Reading a nanobody interface, one mutant at a time

The starting design is a 122-residue nanobody (VHH) that sits against a ParB N-terminal domain-containing protein from Actinomycetes, using all three CDR loops and part of its framework. All structures and outcomes here come from computation, not experiment.

Target: MSQREFFQFLAYRWDVTKAQQIAATLPVHRFDPQPWFGWLNAVALNEEHISTVDLDRPIIAVRLREAEGNAMIIDGWHRIARAQREGVTALPIVVLSEDQEYQVRIFGGDKPGKHGS

Starting design: QVQLVESGGGLVQAGGSLRLSCAASGRTSSGFIVGWFRQAPGKERDIVAAILLAGGSTYYADSVKGRFTISRDNAKNTVYLQMNSLKPEDTAVYYCNAMDISYDPSNSYTSWGQGTQVTVSS

Predicted starting complex, target first:
């Protein structure tokens, strides 16, 4: 039985389980995780999880319409942390469109939340 | 592509204040989230504070909470870091950078700027 996963950063929260379902239908790209290493301390990580993650499982990023389509990583921060430790320079990634992002957004921006505004 | 340029560093006594600026140039989009980072001698570059450009939500590292304030002026495309109650352990080169994904091999976010030096004497 899979557990529902969420990602929250600043004033946004996303349904990662739903994002993973959408991502399974999307093309996989590769990206250099190095620019993101400085951001690792801004997200909550489970130290024990870092060494056990599957680096072949694509990172999920979402494009935000209020950021002119710029993307945010909502799943795969432990894989980025492992990449930093192991010197990995390319990881697989899928990118959800602005419409797909809004569908998985729980709250943030112009989408009010049920569990806190 | 956006270029972010840091300024405002200097030498200050412990307990003093400095205000750093992160000015965007080039393209008008500065990304979704802008972060201030610092790199002290012998340490890795680490995040200090971040601000979400839509709605203005902020993040602070525990070591600076209550002393540093990140803010923005969208009319000037500038993000500020107000640093109060400075300590010698705040001595570092400070950098700003935006959170954005590039998976185009010809578009690189791998180079950081030169940063701005902050030196806090005891």
């Amino acid at each position: 039985m899979s557990q529902r996963e969420f990602f929250q950063f600043l004033a946004y929260r996303w349904d990662v389980t739903k994002a993973q379902q959408i991502a399974a239908t999307l093309p996989v790209h590769r990206f250099d995780p190095q620019p993101w290493f400085g951001w690792l301390n801004a997200v909550a990580l489970n130290e024990e999880h870092i060494s056990t993650v599957d680096l072949d499982r694509p990172i999920i990023a979402v494009r935000l319409r209020e950021a002119e389509g710029n993307a945010m990583i909502i799943d795969g921060w432990h894989r980025i942390a492992r990449a930093q430790r192991e010197g990995v320079t390319a990881l697989p990634i899928v990118v959800l469109s602005e419409d797909q992002e809004y569908q998985v957004r729980i709250f943030g921006g112009d989408k009010p939340g049920k569990h806190g505004s | 592509q956006v270029q972010l340029v840091e300024s405002g560093g200097g030498l200050v006594q412990a307990g003093g204040s400095l205000r750093l600026s992160c000015a965007a140039s080039g393209r008008t989009s500065s990304g979704f989230i802008v972060g201030w980072f610092r790199q002290a001698p012998g340490k890795e570059r680490d995040i200090v504070a971040a601000i979400l450009l839509a709605g203005g939500s902020t993040y602070y590292a525990d070591s600076v909470k209550g002393r540093f304030t990140i803010s923005r002026d969208n009319a000037k495309n500038t993000v500020y870091l107000q640093m109060n109650s400075l300590k010698p352990e705040d001595t570092a080169v400070y950098y700003c950078n935006a959170m954005d994904i590039s998976y185009d091999p010809s578009n690189s976010y791998t180079s950081w700027g030169q940063g701005t030096q902050v030196t806090v004497s005891s």

Numbering is sequential along each chain, with no antibody scheme. The binder's Ile33, Phe37, Ile47, Ala50 and Met99 surround the target's helical Trp39. CDR2 lies against target Leu10 and Tyr12, while CDR3 reaches target Trp36, Arg63, Asn70 and Ala71. Every substitution is in the binder, and each mutant is compared with the parent sequence, the best design so far.

1. Q: With Ala50 to Glu, Ser57 to Arg and Tyr109 to Gln, does the mutant lose or gain predicted affinity? A: It loses a great deal, and no reliable pose emerges. Ala50 rested on target Trp39, Ser57 on target Leu10, and Tyr109 grazed target Pro35. Charges may suit those hydrophobic neighbours poorly, but no single substitution can be blamed.

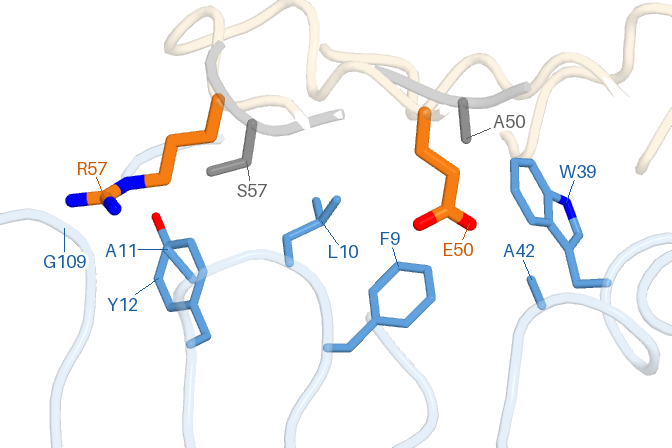
Ala50 to Glu and Ser57 to Arg near target Leu10 and Trp39, with old side chains gray, new ones orange and target residues blue. The close-ups each come from a single predicted structure, whose polar contacts are dashed; some don't hold up in repeat predictions, and the text doesn't count them.

2. Q: Would one expect Ser57 to Lys with Thr58 to Ile to bind less well than the parent sequence? A: Yes, weaker binding is expected. Lys57 only brushes target Leu10, where serine packed, and Ile58 loses threonine's faint touch there. Binder Ile47 also leaves target Trp39. New contacts with target Phe9 and Gly38 apparently do not compensate.

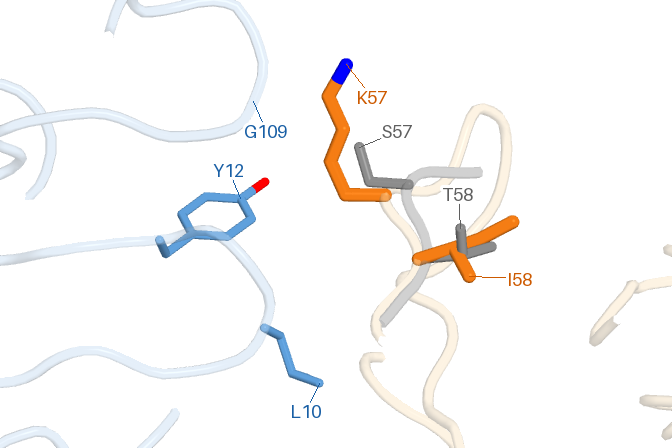
Ser57 to Lys and Thr58 to Ile near target Leu10 and Tyr12.

3. Q: Do Ser29 to Arg, Gly35 to Phe and Tyr59 to Asp hurt predicted binding? A: No, it is essentially unchanged, although the pose shifts. Arg29 stays peripheral, Phe35 packs on target Phe9 and Trp39, and position 59 moves from target Ala42 to Leu10 and Ala11. Hydrogen bonds form to target Glu68 and Asn70, but binder Ile33 and Ile47 leave target Trp39, so gains and losses may cancel.

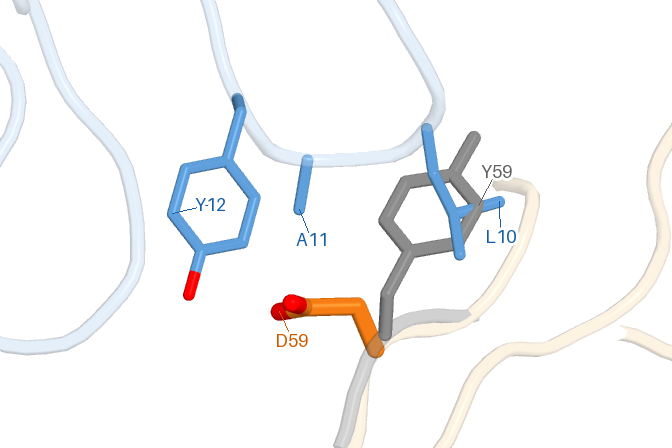
Tyr59 to Asp beside target Leu10, Ala11 and Tyr12.

4. Q: In the model, do Gly31 to Gln and Phe32 to His make the binder stick better? A: No, predicted binding stays roughly where it was. Position 31 has no stable contact either way, and position 32 trades target Leu64 for Ala67, suggesting an adaptable edge.

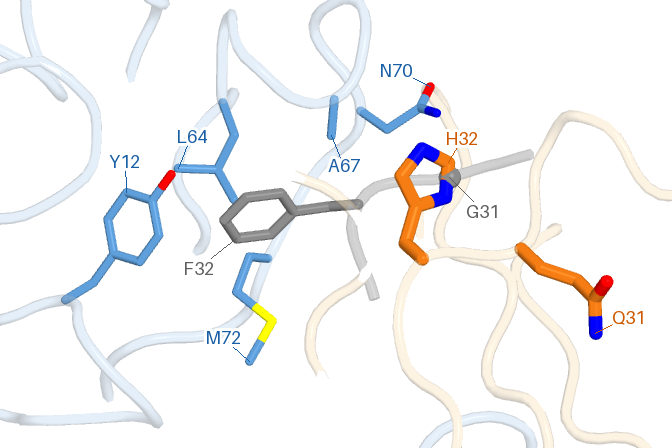
Gly31 to Gln and Phe32 to His near target Leu64, Ala67 and Asn70.

5. Q: Where does Met99 to Ile land relative to the parent sequence? A: Above it in predicted binding, so it becomes the parent. Ile99 keeps target Trp36 and Trp39 and exchanges Met72 for Pro35. A stiffer, branched side chain plausibly fits this helix better. Binder Ser30 gains a hydrogen bond to target Glu68, binder Thr110 packs on target Pro35, and binder Tyr59 replaces Ile33 on target Phe9.

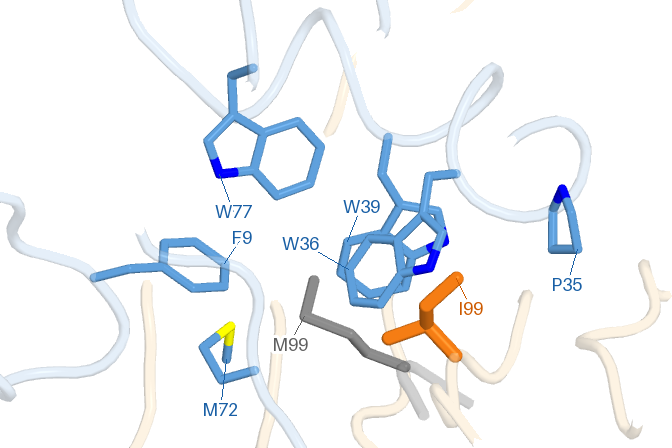
Met99 to Ile among target Pro35, Trp36, Trp39 and Met72.

6. Q: Is affinity predicted to rise or fall with Gly31 to Phe and Ile33 to Ser? A: It falls sharply, leaving no trustworthy pose. Gly31 only skimmed target Ala67 and Asn70, whereas Ile33 packed on target Leu10, Trp39 and Met72. Small, polar serine probably cannot fill that hydrophobic space, though the phenylalanine may contribute too.

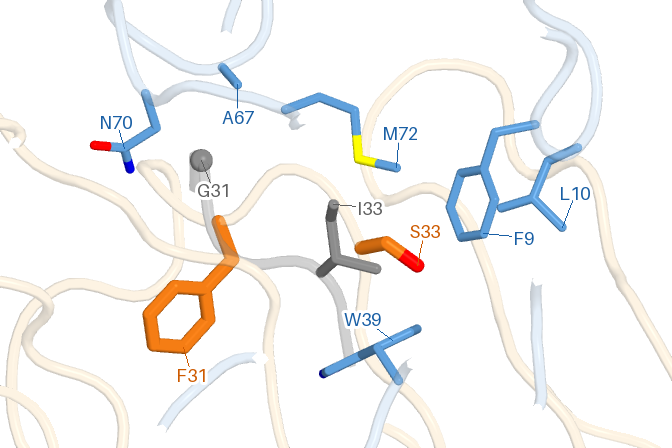
Gly31 to Phe and Ile33 to Ser near target Leu10, Trp39, Asn70 and Met72.

7. Q: Should we expect Tyr109 to Ile to weaken binding? A: No, comparable binding is expected. Both side chains merely graze target Pro35, so the tyrosine seems to contribute little. Binder Ala50 slips off target Trp39 without an evident cost.

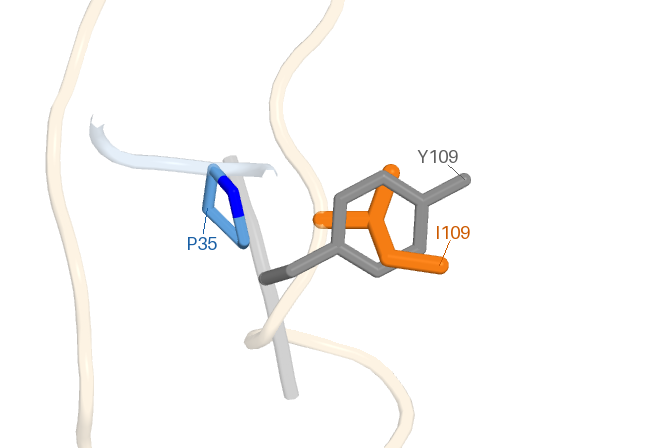
Tyr109 to Ile beside target Pro35.

8. Q: Does Thr110 to Pro hurt modelled binding? A: Yes, it does. Thr110 packed on target Pro35 and hydrogen-bonded to its backbone. Proline, which has no hydrogen bond donor, keeps neither contact, a likely cause of the drop. Binder Asn97 also loses its hydrogen bond to target Trp39.

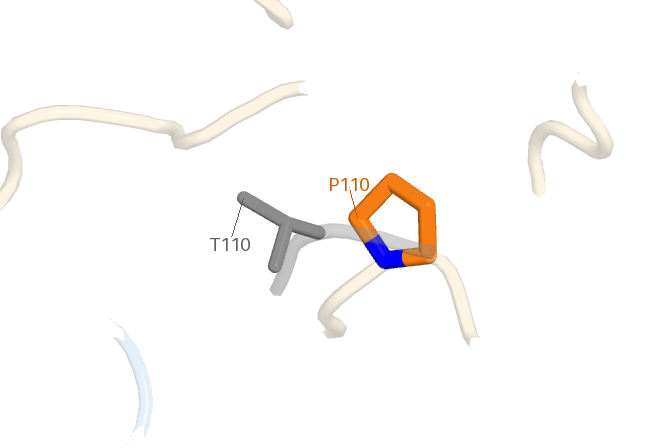
Thr110 to Pro, with no target residue near enough to be drawn.

9. Q: Is Gly31 to Phe alone predicted to make the binder stick better? A: No, it makes predicted binding worse. The ring reaches target Glu66, but binder Ser30, Ile33 and Tyr59 lose target Glu68, Met72 and Phe9, respectively. Glutamine was tolerated in mutant 4, so the rigid ring may be what disturbs the loop. Mutant 6 fared worse still, implicating its Ile33 to Ser as well.

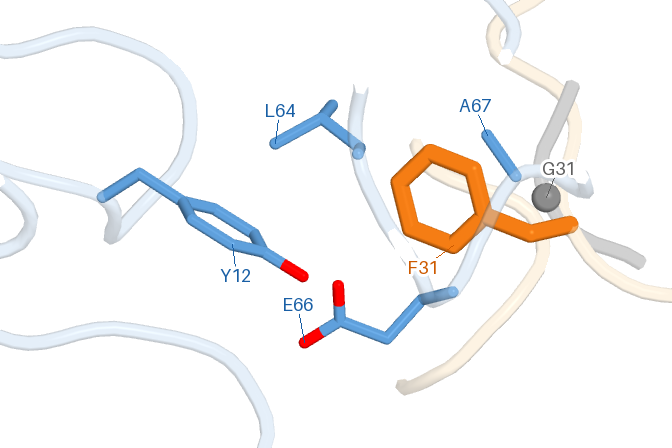
Gly31 to Phe near target Leu64, Glu66 and Ala67.

10. Q: Where does Ser57 to Ile fall against the parent sequence? A: Below it in predicted binding. Ile57 keeps target Leu10 and adds Ala11, but binder Ile33 leaves target Met72 and binder Tyr59 leaves target Phe9. Extra bulk here may displace neighbouring contacts.

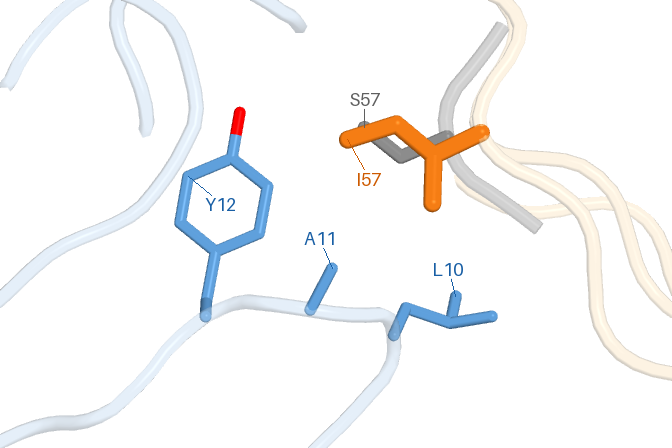
Ser57 to Ile against target Leu10, Ala11 and Tyr12.

11. Q: Do Tyr103 to Asp and Pro105 to Ile bring a loss or a gain in predicted affinity? A: A gain, and both are carried forward. In the parent, Tyr103 covered target Ile93 and Val95. Previously out of contact, position 105 now takes over that hydrophobic strand surface and adds target His29, while Asp103 just touches target Arg63. Binder Ile99 and Ile101 gain backbone hydrogen bonds to target Asn70 and Arg63, respectively. The pair seems to reseat CDR3.

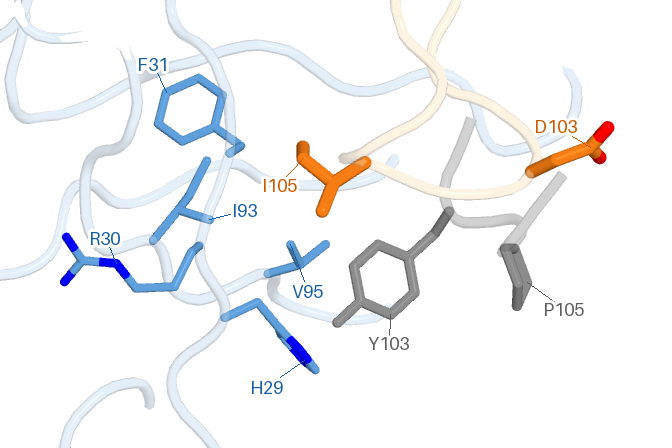
Tyr103 to Asp and Pro105 to Ile near target His29, Ile93 and Val95.

12. Q: Would one anticipate weaker binding from Leu52 to Ile, Asp100 to Leu and Tyr109 to Phe? A: Yes, much weaker binding is predicted. Ile52 adds target Leu10 to Tyr12, position 100 still only grazes target Asn70, and Phe109 newly packs on target Pro35, Trp36 and Trp39. However, binder Gly31 loses its backbone hydrogen bond to target Asn70, and binder Ile47 and Tyr59 leave target Asn41 and Phe9. These contacts do not readily explain so large a drop.

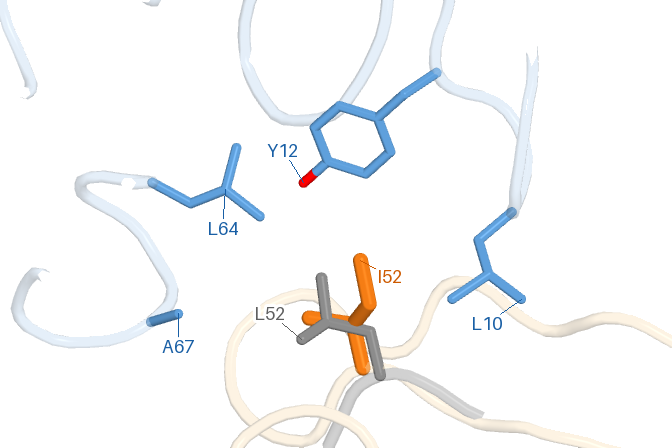
Leu52 to Ile near target Leu10 and Tyr12.

13. Q: Do Ile33 to Thr, Ile51 to Val and Ser57 to Asp hurt computed binding? A: Yes, badly. Thr33 loses target Met72 and scarcely reaches Leu10 and Trp39. Val51 loses a faint touch on target Leu10, and Asp57 gives up serine's packing and hydrogen bond there. The thinned hydrophobic contact probably outweighs a new salt bridge from binder Asp103 to target Arg63.

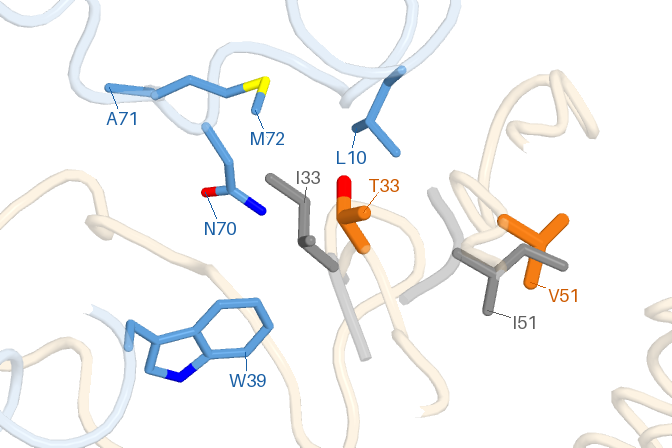
Ile33 to Thr and Ile51 to Val near target Leu10, Trp39 and Met72.

14. Q: Are Ala54 to Lys and Ile101 to Glu predicted to tighten binding? A: No, they make it far worse in the model. Lys54 packs on target Glu66, which alanine only brushed. Glu101 loses isoleucine's packing on target Trp36 and Ala71 and its backbone hydrogen bonds to Arg63 and Asn70. That detachment looks costly, but either substitution could be behind it.

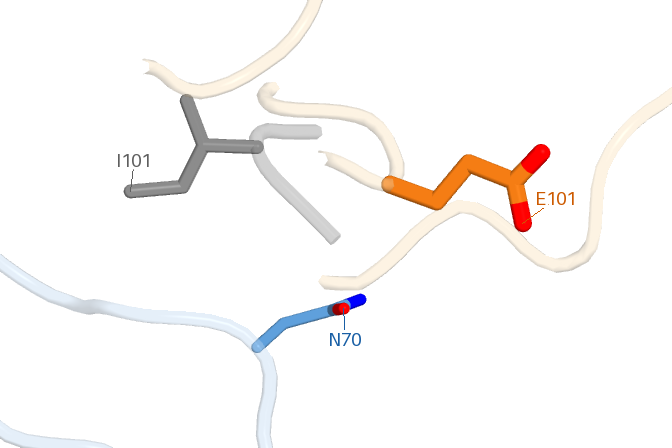
Ile101 to Glu near target Asn70.

15. Q: Where does Gly35 to Tyr land relative to the parent sequence? A: Far below it in predicted binding. Glycine hardly touched target Trp39; tyrosine packs on it and on Phe9. Meanwhile binder Ile33 and Ala50 lose target Trp39, and binder Gly31 loses its bond to target Asn70. A ring here seems to displace other packing, as in mutant 3, where a shifted pose and companion substitutions may have offset the cost.

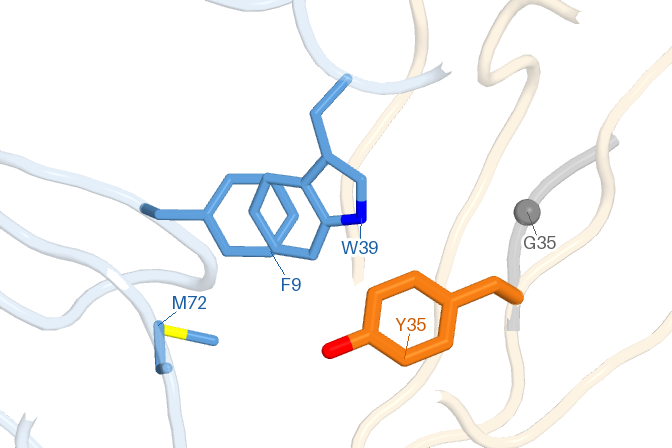
Gly35 to Tyr among target Phe9, Trp39 and Met72.

16. Q: Does the mutant with Phe32 to Leu, Ile101 to Glu and Asp103 to Gly lose or gain predicted affinity? A: It gains, and all three are kept. Position 32 still only skims target Asn70. This time Glu101 retains isoleucine's packing on target Trp36 and Ala71 and both backbone hydrogen bonds, so glutamate alone cannot explain mutant 14. Gly103 turns a faint touch on target Arg63 into a backbone hydrogen bond, and binder Thr110 gains one to target Gln34. Glycine's flexibility may help the loop settle, though its effect is not isolated.

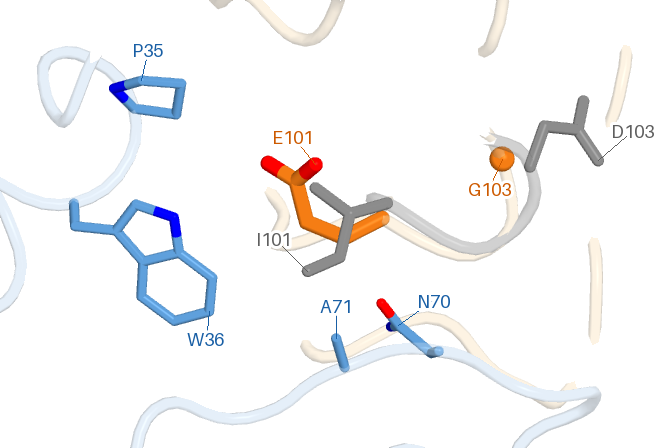
Ile101 to Glu and Asp103 to Gly, with target Pro35, Trp36, Asn70 and Ala71.

The best design overall carries Phe32 to Leu, Met99 to Ile, Ile101 to Glu, Tyr103 to Gly and Pro105 to Ile. It is predicted to bind far better than the start, with a confidently modelled interface.

Final design: QVQLVESGGGLVQAGGSLRLSCAASGRTSSGLIVGWFRQAPGKERDIVAAILLAGGSTYYADSVKGRFTISRDNAKNTVYLQMNSLKPEDTAVYYCNAIDESGDISNSYTSWGQGTQVTVSS

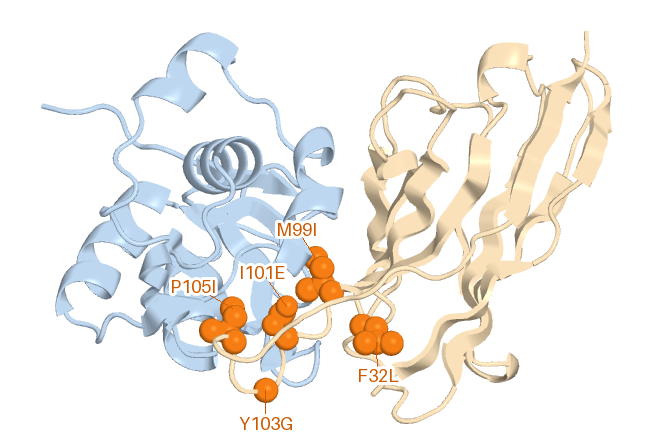
The final complex, with the target pale blue, the binder pale orange and side chains that differ from the start as orange spheres.

What does this target want? The predictions favor hydrophobic packing around its Trp36 and Trp39, supplied by binder Ile33, Phe37, Ile47, Ala50 and Ile99, with position 35 left as glycine. They favor a small serine at binder position 57 against target Leu10, and Thr110 at target Pro35. In CDR3 they favor Ile105 on target Ile93 and a backbone that hydrogen-bonds to target Arg63 and Asn70, as it does with Glu101 and Gly103 together. They disfavor phenylalanine at binder position 31, tyrosine at 35, proline at 110 and isoleucine at 57, and, on evidence from combined substitutions, polar residues at 33 and charges at 50 or 57. Added bulk that displaces existing contacts is the recurring thing to avoid.